Engineer: The target is a DUF306 domain-containing protein: MHPIIGTWDVSLKTPIGTLSAIYIFSDAGGALTGTASTTSEAVPLAAIDCDGPRVTWRQSVTRPMRLNLDFDVVVDGQTLTGHSRAGRLPRTAVTGTRRATRED

The starting binder is a nanobody, numbered sequentially along its chain: DVQLVESGGGLVQAGGSLGLSCAASGTISRINVMGWYRQAPGKQREMVATSLNSGRTKYADSAKGRFTISRDNAKNTVYLQMNSLKPEDTAVYYCNYVPIAIGFIAAEYWGQGTQVTVSS

The predicted pose of the binder on its target:
Amino acid sequence: MHPIIGTWDVSLKTPIGTLSAIYIFSDAGGALTGTASTTSEAVPLAAIDCDGPRVTWRQSVTRPMRLNLDFDVVVDGQTLTGHSRAGRLPRTAVTGTRRATRED
Amino acid sequence: DVQLVESGGGLVQAGGSLGLSCAASGTISRINVMGWYRQAPGKQREMVATSLNSGRTKYADSAKGRFTISRDNAKNTVYLQMNSLKPEDTAVYYCNYVPIAIGFIAAEYWGQGTQVTVSS
């Protein structure tokens, strides 16, 4: 079971404040799947790939324009750290903390 | 927050040209889309042209070949050059600013609108 599986509170430091989203990674038949959500929307994670503790995936925004953001993070116990990048635009730092769960 | 200042609307004869501009000020995100939408009387608002701050653009079919969107990232300003104007282009044109964060739309900002009237 990959250490990224579970629920994460993820933060992005933006010019308009810290944005928070909930990331859920699951194992479906040996393949990693995931979703990311805020209070207003949810998006699927695509092309999830693991190289040891390093995990990469893509998220897409379709409105107002299609934009693919590439995430590249490292999982270290209860934290994940890394960045997101949209093409040639500057990278944005990403941090996350594993959410505790009682149903496991 | 972000404030948008639009300019450039007015009255023009068919076949003429008109340029719109919209300057965004305040807290500007690293990834954003700016663009122009329009709404004619009795119709729904429609996209005209959009521009990602990396330079990629998108046009409505009705605008292709006649309208050009451009932007000056140093001034956070988007422009719409409208050529070969037709009476069907008559509408209120709205500037739109959409910051993108963590693959989500963080907010959506609209200008007050500027009237473009194309006389036959």
């Amino acid at each position: 079971m990959h250490p990224i599986i579970g629920t994460w509170d993820v933060s992005l430091k933006t010019p308009i404040g810290t944005l928070s989203a909930i990331y859920i990674f699951s194992d479906a038949g040996g393949a990693l799947t995931g979703t990311a959500s805020t209070t207003s929307e949810a998006v699927p994670l695509a092309a999830i790939d693991c190289d040891g503790p390093r995990v990469t995936w893509r998220q897409s925004v379709t409105r107002p324009m299609r934009l693919n953001l590439d995430f590249d993070v490292v999982v270290d116990g209860q934290t994940l750290t890394g960045h997101s990048r949209a093409g040639r635009l500057p990278r944005t730092a990403v941090t996350g903390t594993r959410r505790a769960t009682r149903e496991d | 927050d972000v404030q948008l200042v639009e300019s450039g609307g007015g009255l023009v004869q068919a076949g003429g040209s008109l340029g719109l501009s919209c300057a965004a000020s305040g807290t500007i995100s690293r990834i954003n889309v700016m663009g122009w939408y329009r709404q004619a009387p009795g119709k729904q608002r429609e996209m005209v042209a959009t521009s990602l701050n990396s330079g990629r653009t998108k046009y409505a079919d009705s605008a292709k070949g006649r309208f050009t969107i451009s932007r000056d990232n140093a001034k956070n300003t988007v422009y719409l050059q409208m050529n070969s104007l037709k009476p069907e282009d008559t509408a209120v044109y709205y500037c739109n600013y959409v910051p993108i964060a963590i693959g989500f739309i963080a907010a959506e900002y609209w200008g007050q609108g500027t009237q473009v009237t194309v006389s036959s």

Analyst: All structures and outcomes here are computed predictions, not experimental measurements.

Engineer: Does the design with L to I at position 52 hold on to the target more tightly?

Analyst: Seemingly not; its predicted grip loosens. L52, in CDR2, rests against the target's M65 and L67, while the isoleucine design cannot be placed reliably. Branching nearer the backbone may fit this spot poorly. The starting binder remains the baseline, the best design so far.

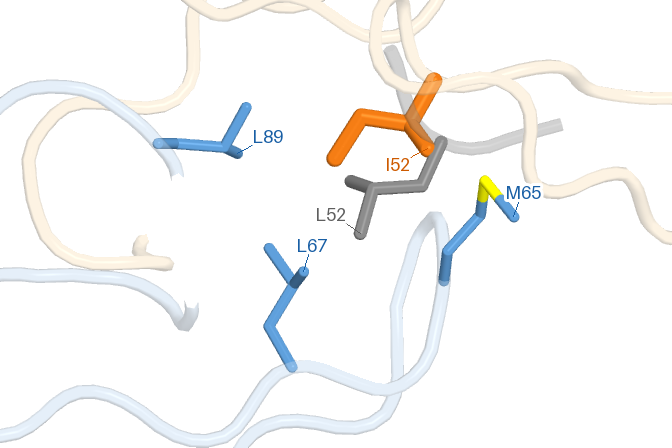
L to I at position 52, with the old side chain gray, the new one orange and target residues M65, L67 and L89 blue. Only one of the repeated predictions is pictured each time, with dashes for its possible hydrogen bonds; the description keeps to bonds found in a majority of the models.

Engineer: Does V to I at position 98 give better affinity than the baseline has?

Analyst: No, about equal predicted affinity. Either side chain at this CDR3 position meets the target's P64, so the extra carbon seems tolerated without adding much. V98 stays.

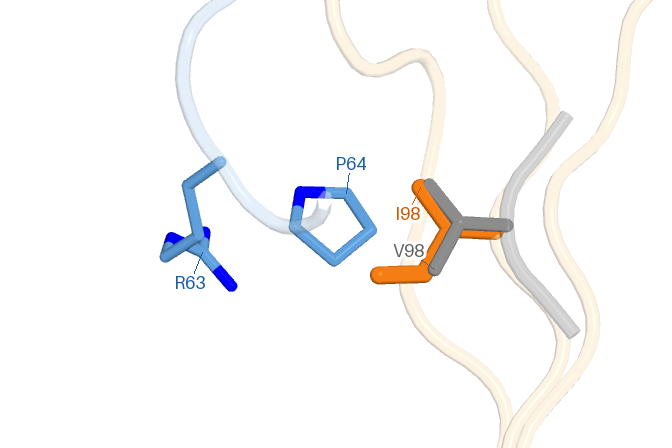
V to I at position 98, beside target residues R63 and P64.

Engineer: Does S to Q at position 54 enhance binding?

Analyst: No, it is predicted to reduce binding. The small S54 in CDR2 lies against the target's L89. Glutamine may be too long there, though its design has no dependable pose to confirm that.

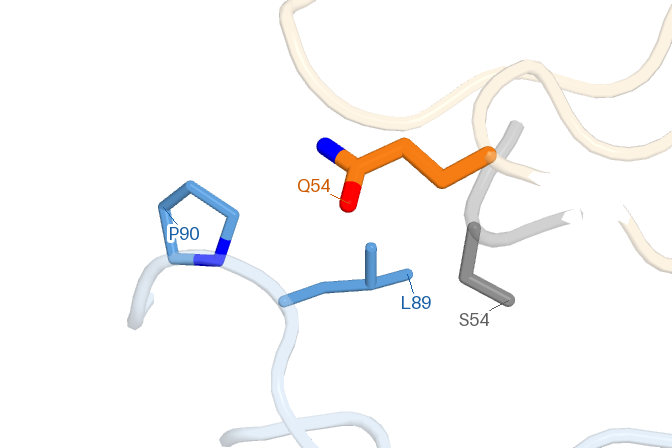
S to Q at position 54, with target residues L89 and P90.

Engineer: With T to V at position 50, does the binder hold on more tightly?

Analyst: Seemingly not; its modelled grip stays similar. Valine has much the same shape as threonine and keeps this CDR2 contact with the target's M65. The binder's K58 gains contact with that methionine while L52 loses it. T50 is retained.

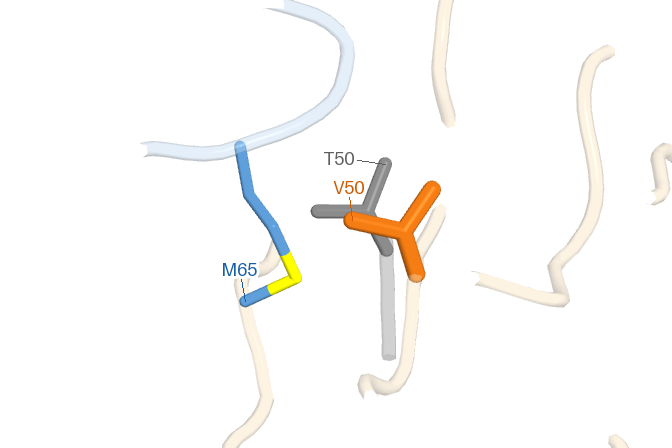
T to V at position 50, next to target residue M65.

Engineer: Does K to W at position 58 improve affinity over the baseline?

Analyst: No, poorer affinity is expected. K58, in CDR2, only grazes the target's P64 and M65, and with tryptophan the binder's placement becomes uncertain. The bulky ring may be hard to accommodate, but such faint contacts don't explain the loss.

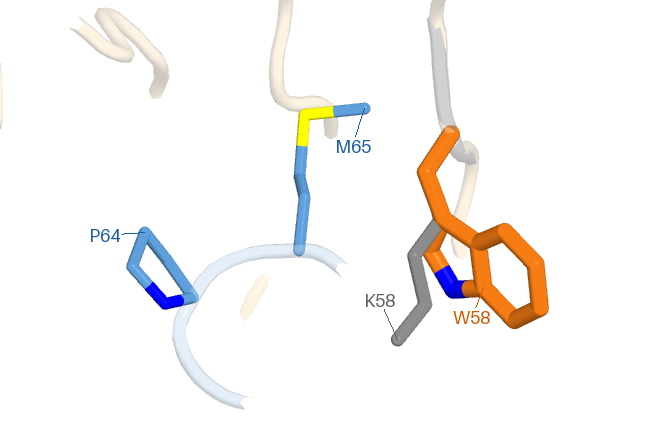
K to W at position 58, laid onto the baseline pose near target residues P64 and M65.

Engineer: Is binding enhanced by N to D at position 53?

Analyst: No, predicted binding falls. N53, also in CDR2, just brushes the target's L89, and no trustworthy pose emerges with aspartate. Since the shapes are alike, a negative charge near a hydrophobic residue is a plausible cause.

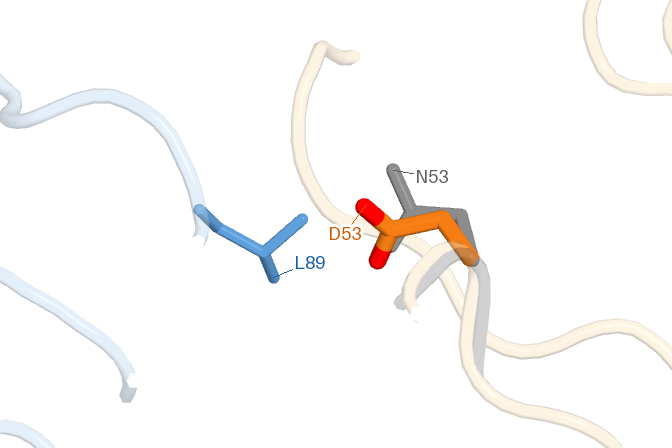
N to D at position 53, laid onto the baseline pose beside target residue L89.

Engineer: Does F to K at position 104 tighten the binder's hold?

Analyst: Seemingly not; the computed grip loosens. F104, in CDR3, covers the target's A21, A36, S37, T38, E41 and V43. The lysine design has no clear placement, which suggests that a flexible, charged chain cannot stand in for the ring, even with E41 nearby.

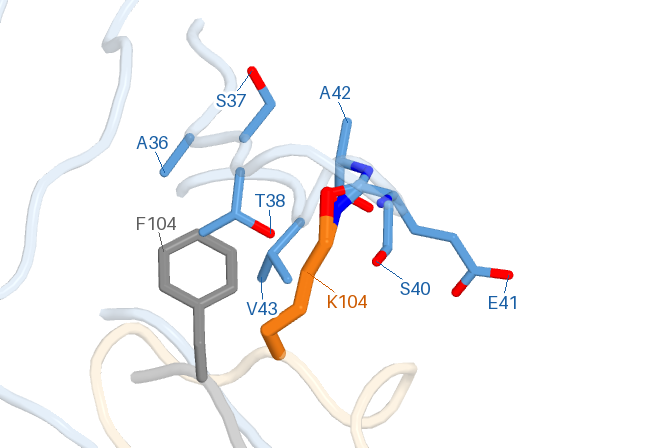
F to K at position 104, with target residues including A36, T38, E41 and V43.

Engineer: Does L to Q at position 52 give better affinity than the baseline?

Analyst: No, poorer predicted affinity. Leucine's contacts with the target's M65 and L67 give way to an uncertain pose. With both polar glutamine and nonpolar isoleucine faring worse, the site probably favors leucine's shape as well as its hydrophobicity.

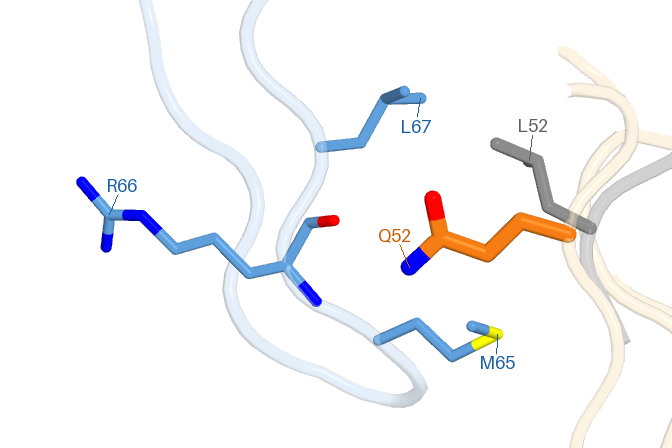
L to Q at position 52, overlaid on the baseline pose with target residues M65, R66 and L67.

Engineer: Does F to I at position 104 enhance binding?

Analyst: No, it reduces modelled binding. Phenylalanine spreads across the target patch around A36 and V43, whereas the isoleucine design finds no convincing position. Hydrophobicity alone appears insufficient here.

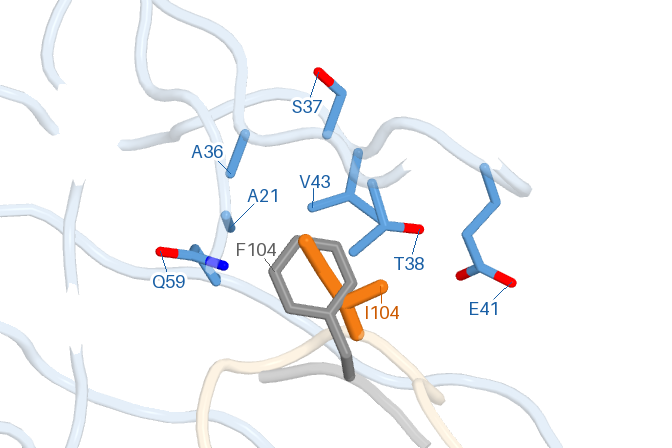
F to I at position 104, with target residues including A21, A36, T38 and V43.

Engineer: Does the design with F to D at position 104 hold on more tightly?

Analyst: Seemingly not; its grip is predicted to loosen. Aspartate removes the ring and could bring a negative charge near the target's E41. Repulsion is only an inference, because the resulting pose is unreliable.

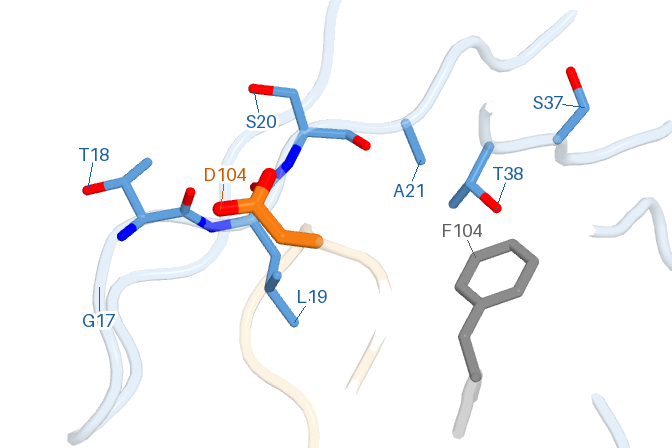
F to D at position 104, laid onto the baseline pose with target residues including L19, A21, S37 and T38.

Engineer: Does F to N at position 104 bring better affinity?

Analyst: No, computed affinity is about equal. Asparagine still touches the target's V43, hydrogen bonds to the backbone of A42, and uses its own backbone to bond with E41. Elsewhere, binder residues R30, I31 and I102 gain contact with the target's P15, A86 and A36 respectively, while T27 loses target P15 and I102 loses target F71. The new hydrogen bonds and shifted contacts may make up for the missing ring. The baseline keeps F104.

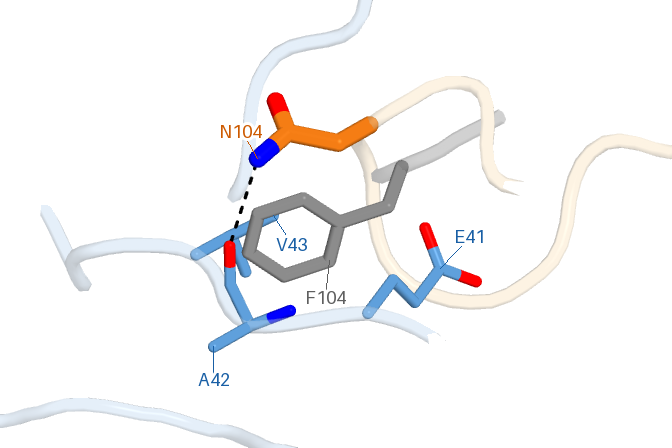
F to N at position 104, with the old binder laid onto the new pose near target residues E41, A42 and V43.

Engineer: Does I to L at position 102 enhance binding?

Analyst: Yes, it greatly enhances predicted binding. I102, in CDR3, contacts the target's L12 and F71 and makes a backbone hydrogen bond to Q59. Leucine keeps these and also reaches the target's V10, S11, L19 and S20, although the binder's I100 loses target L67. Moving the branch outward probably lets the side chain settle better among these largely hydrophobic residues. This design becomes the baseline.

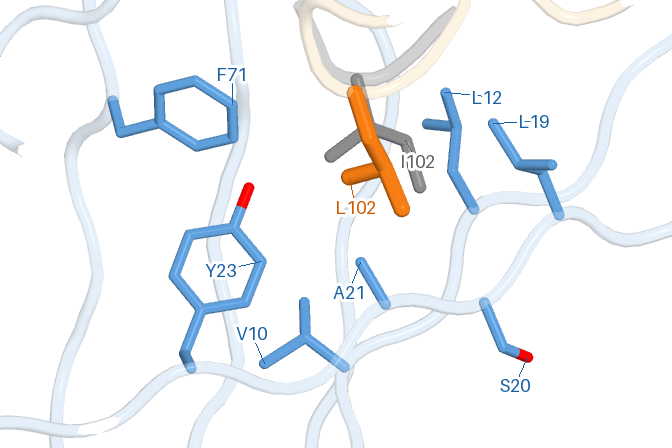
I to L at position 102, among target residues including V10, L12, L19, S20 and F71.

Engineer: Does adding F to Y at position 104 make the hold tighter?

Analyst: Seemingly not; the predicted grip loosens sharply. Phenylalanine sits against the target patch around A36 and V43, but with tyrosine the binder has no reliable placement. Since the smaller, polar asparagine is tolerated in the earlier baseline, the trouble may be finding room for a hydroxyl at the ring's tip. F104 stays.

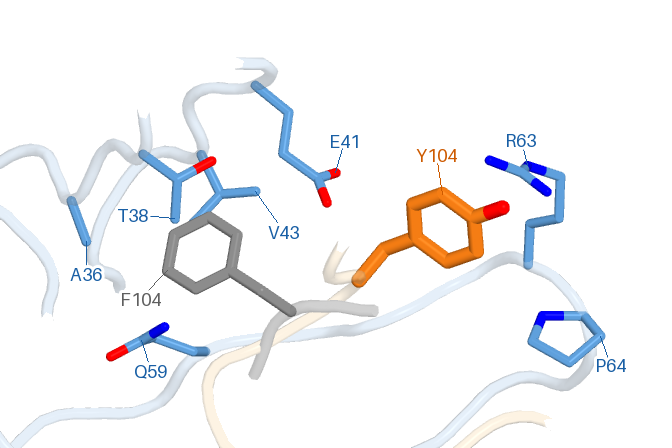
F to Y at position 104, overlaid on the baseline pose with target residues including A36, T38, E41 and V43.

Engineer: Does I to L at position 100 give better affinity than the baseline has?

Analyst: No, about equal affinity is expected. This CDR3 residue trades contact with the target's V61 for contact with P64, apparently an even exchange. I100 is kept.

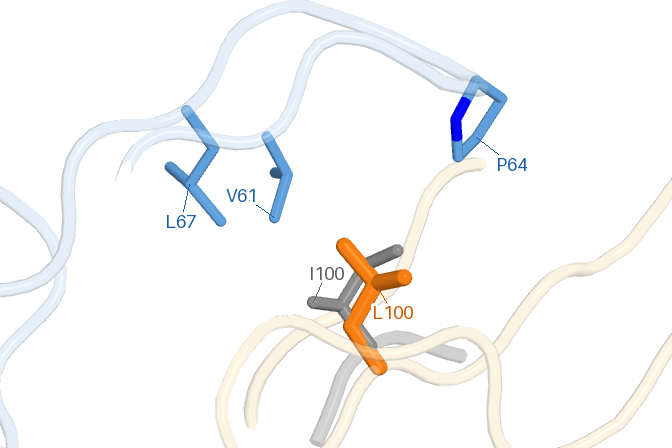
I to L at position 100, with target residues V61, P64 and L67.

Engineer: Is binding enhanced by R to F at position 56?

Analyst: No, computed binding is reduced. R56, in CDR2, lies along the target's M65 and hydrogen bonds to the backbone of R66. Phenylalanine cannot make that bond and hardly reaches M65, and the binder's I100 also loses target V61. Those losses probably account for the decline, and R56 remains.

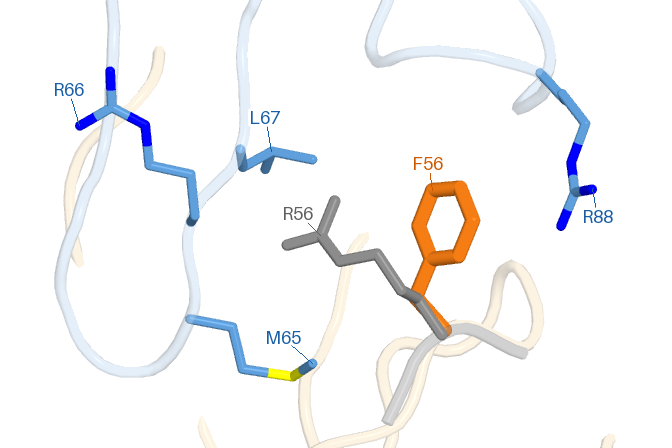
R to F at position 56, with target residues M65, R66, L67 and R88.

Engineer: Does the design with A to Y at position 101 hold on more tightly?

Analyst: Seemingly yes, according to the prediction. A101, in CDR3, touches only the target's L19, while tyrosine extends to L12 and T14 as well. The neighboring binder residue L102 gives up target V10 and S11, but the ring's broader coverage appears to outweigh that. This replacement is carried forward.

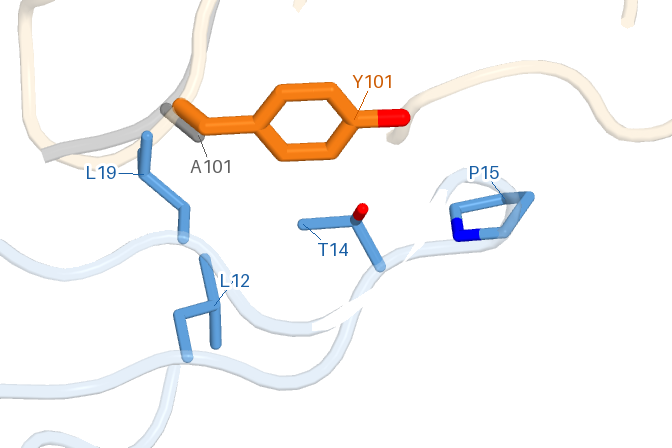
A to Y at position 101, with target residues L12, T14, P15 and L19.

Engineer: Which design is best overall?

Analyst: The one combining I to L at position 102 with A to Y at position 101. It is predicted to bind far better than the start, with moderate confidence in its interface. Its sequence is: DVQLVESGGGLVQAGGSLGLSCAASGTISRINVMGWYRQAPGKQREMVATSLNSGRTKYADSAKGRFTISRDNAKNTVYLQMNSLKPEDTAVYYCNYVPIYLGFIAAEYWGQGTQVTVSS

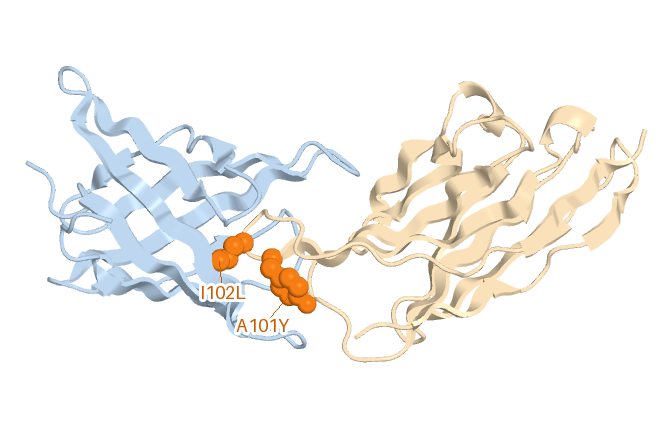
The whole final complex, with the target pale blue, the binder pale orange and the changed side chains, Y101 and L102, as orange spheres.

Engineer: What does this target want from a binder?

Analyst: The predictions favor a CDR3 that covers the target's hydrophobic strand residues L12 and L19, using tyrosine at 101 and leucine at 102, whose backbone bonds to target Q59. Position 104 suits phenylalanine, with asparagine comparable in the starting binder, while lysine, isoleucine, aspartate and tyrosine are disfavored.

In CDR2, they favor leucine at 52 against the target's M65 and L67, and arginine at 56 bonding to the backbone of target R66. The replacements to avoid there are isoleucine or glutamine at 52, aspartate at 53, glutamine at 54, phenylalanine at 56 and tryptophan at 58. Conservative replacements at 50, 98 and 100 make little difference. The modelled interface also retains a salt bridge from binder E108 to target R63 and a hydrogen bond from binder R30 to the backbone of target R91, though no replacement tests their importance.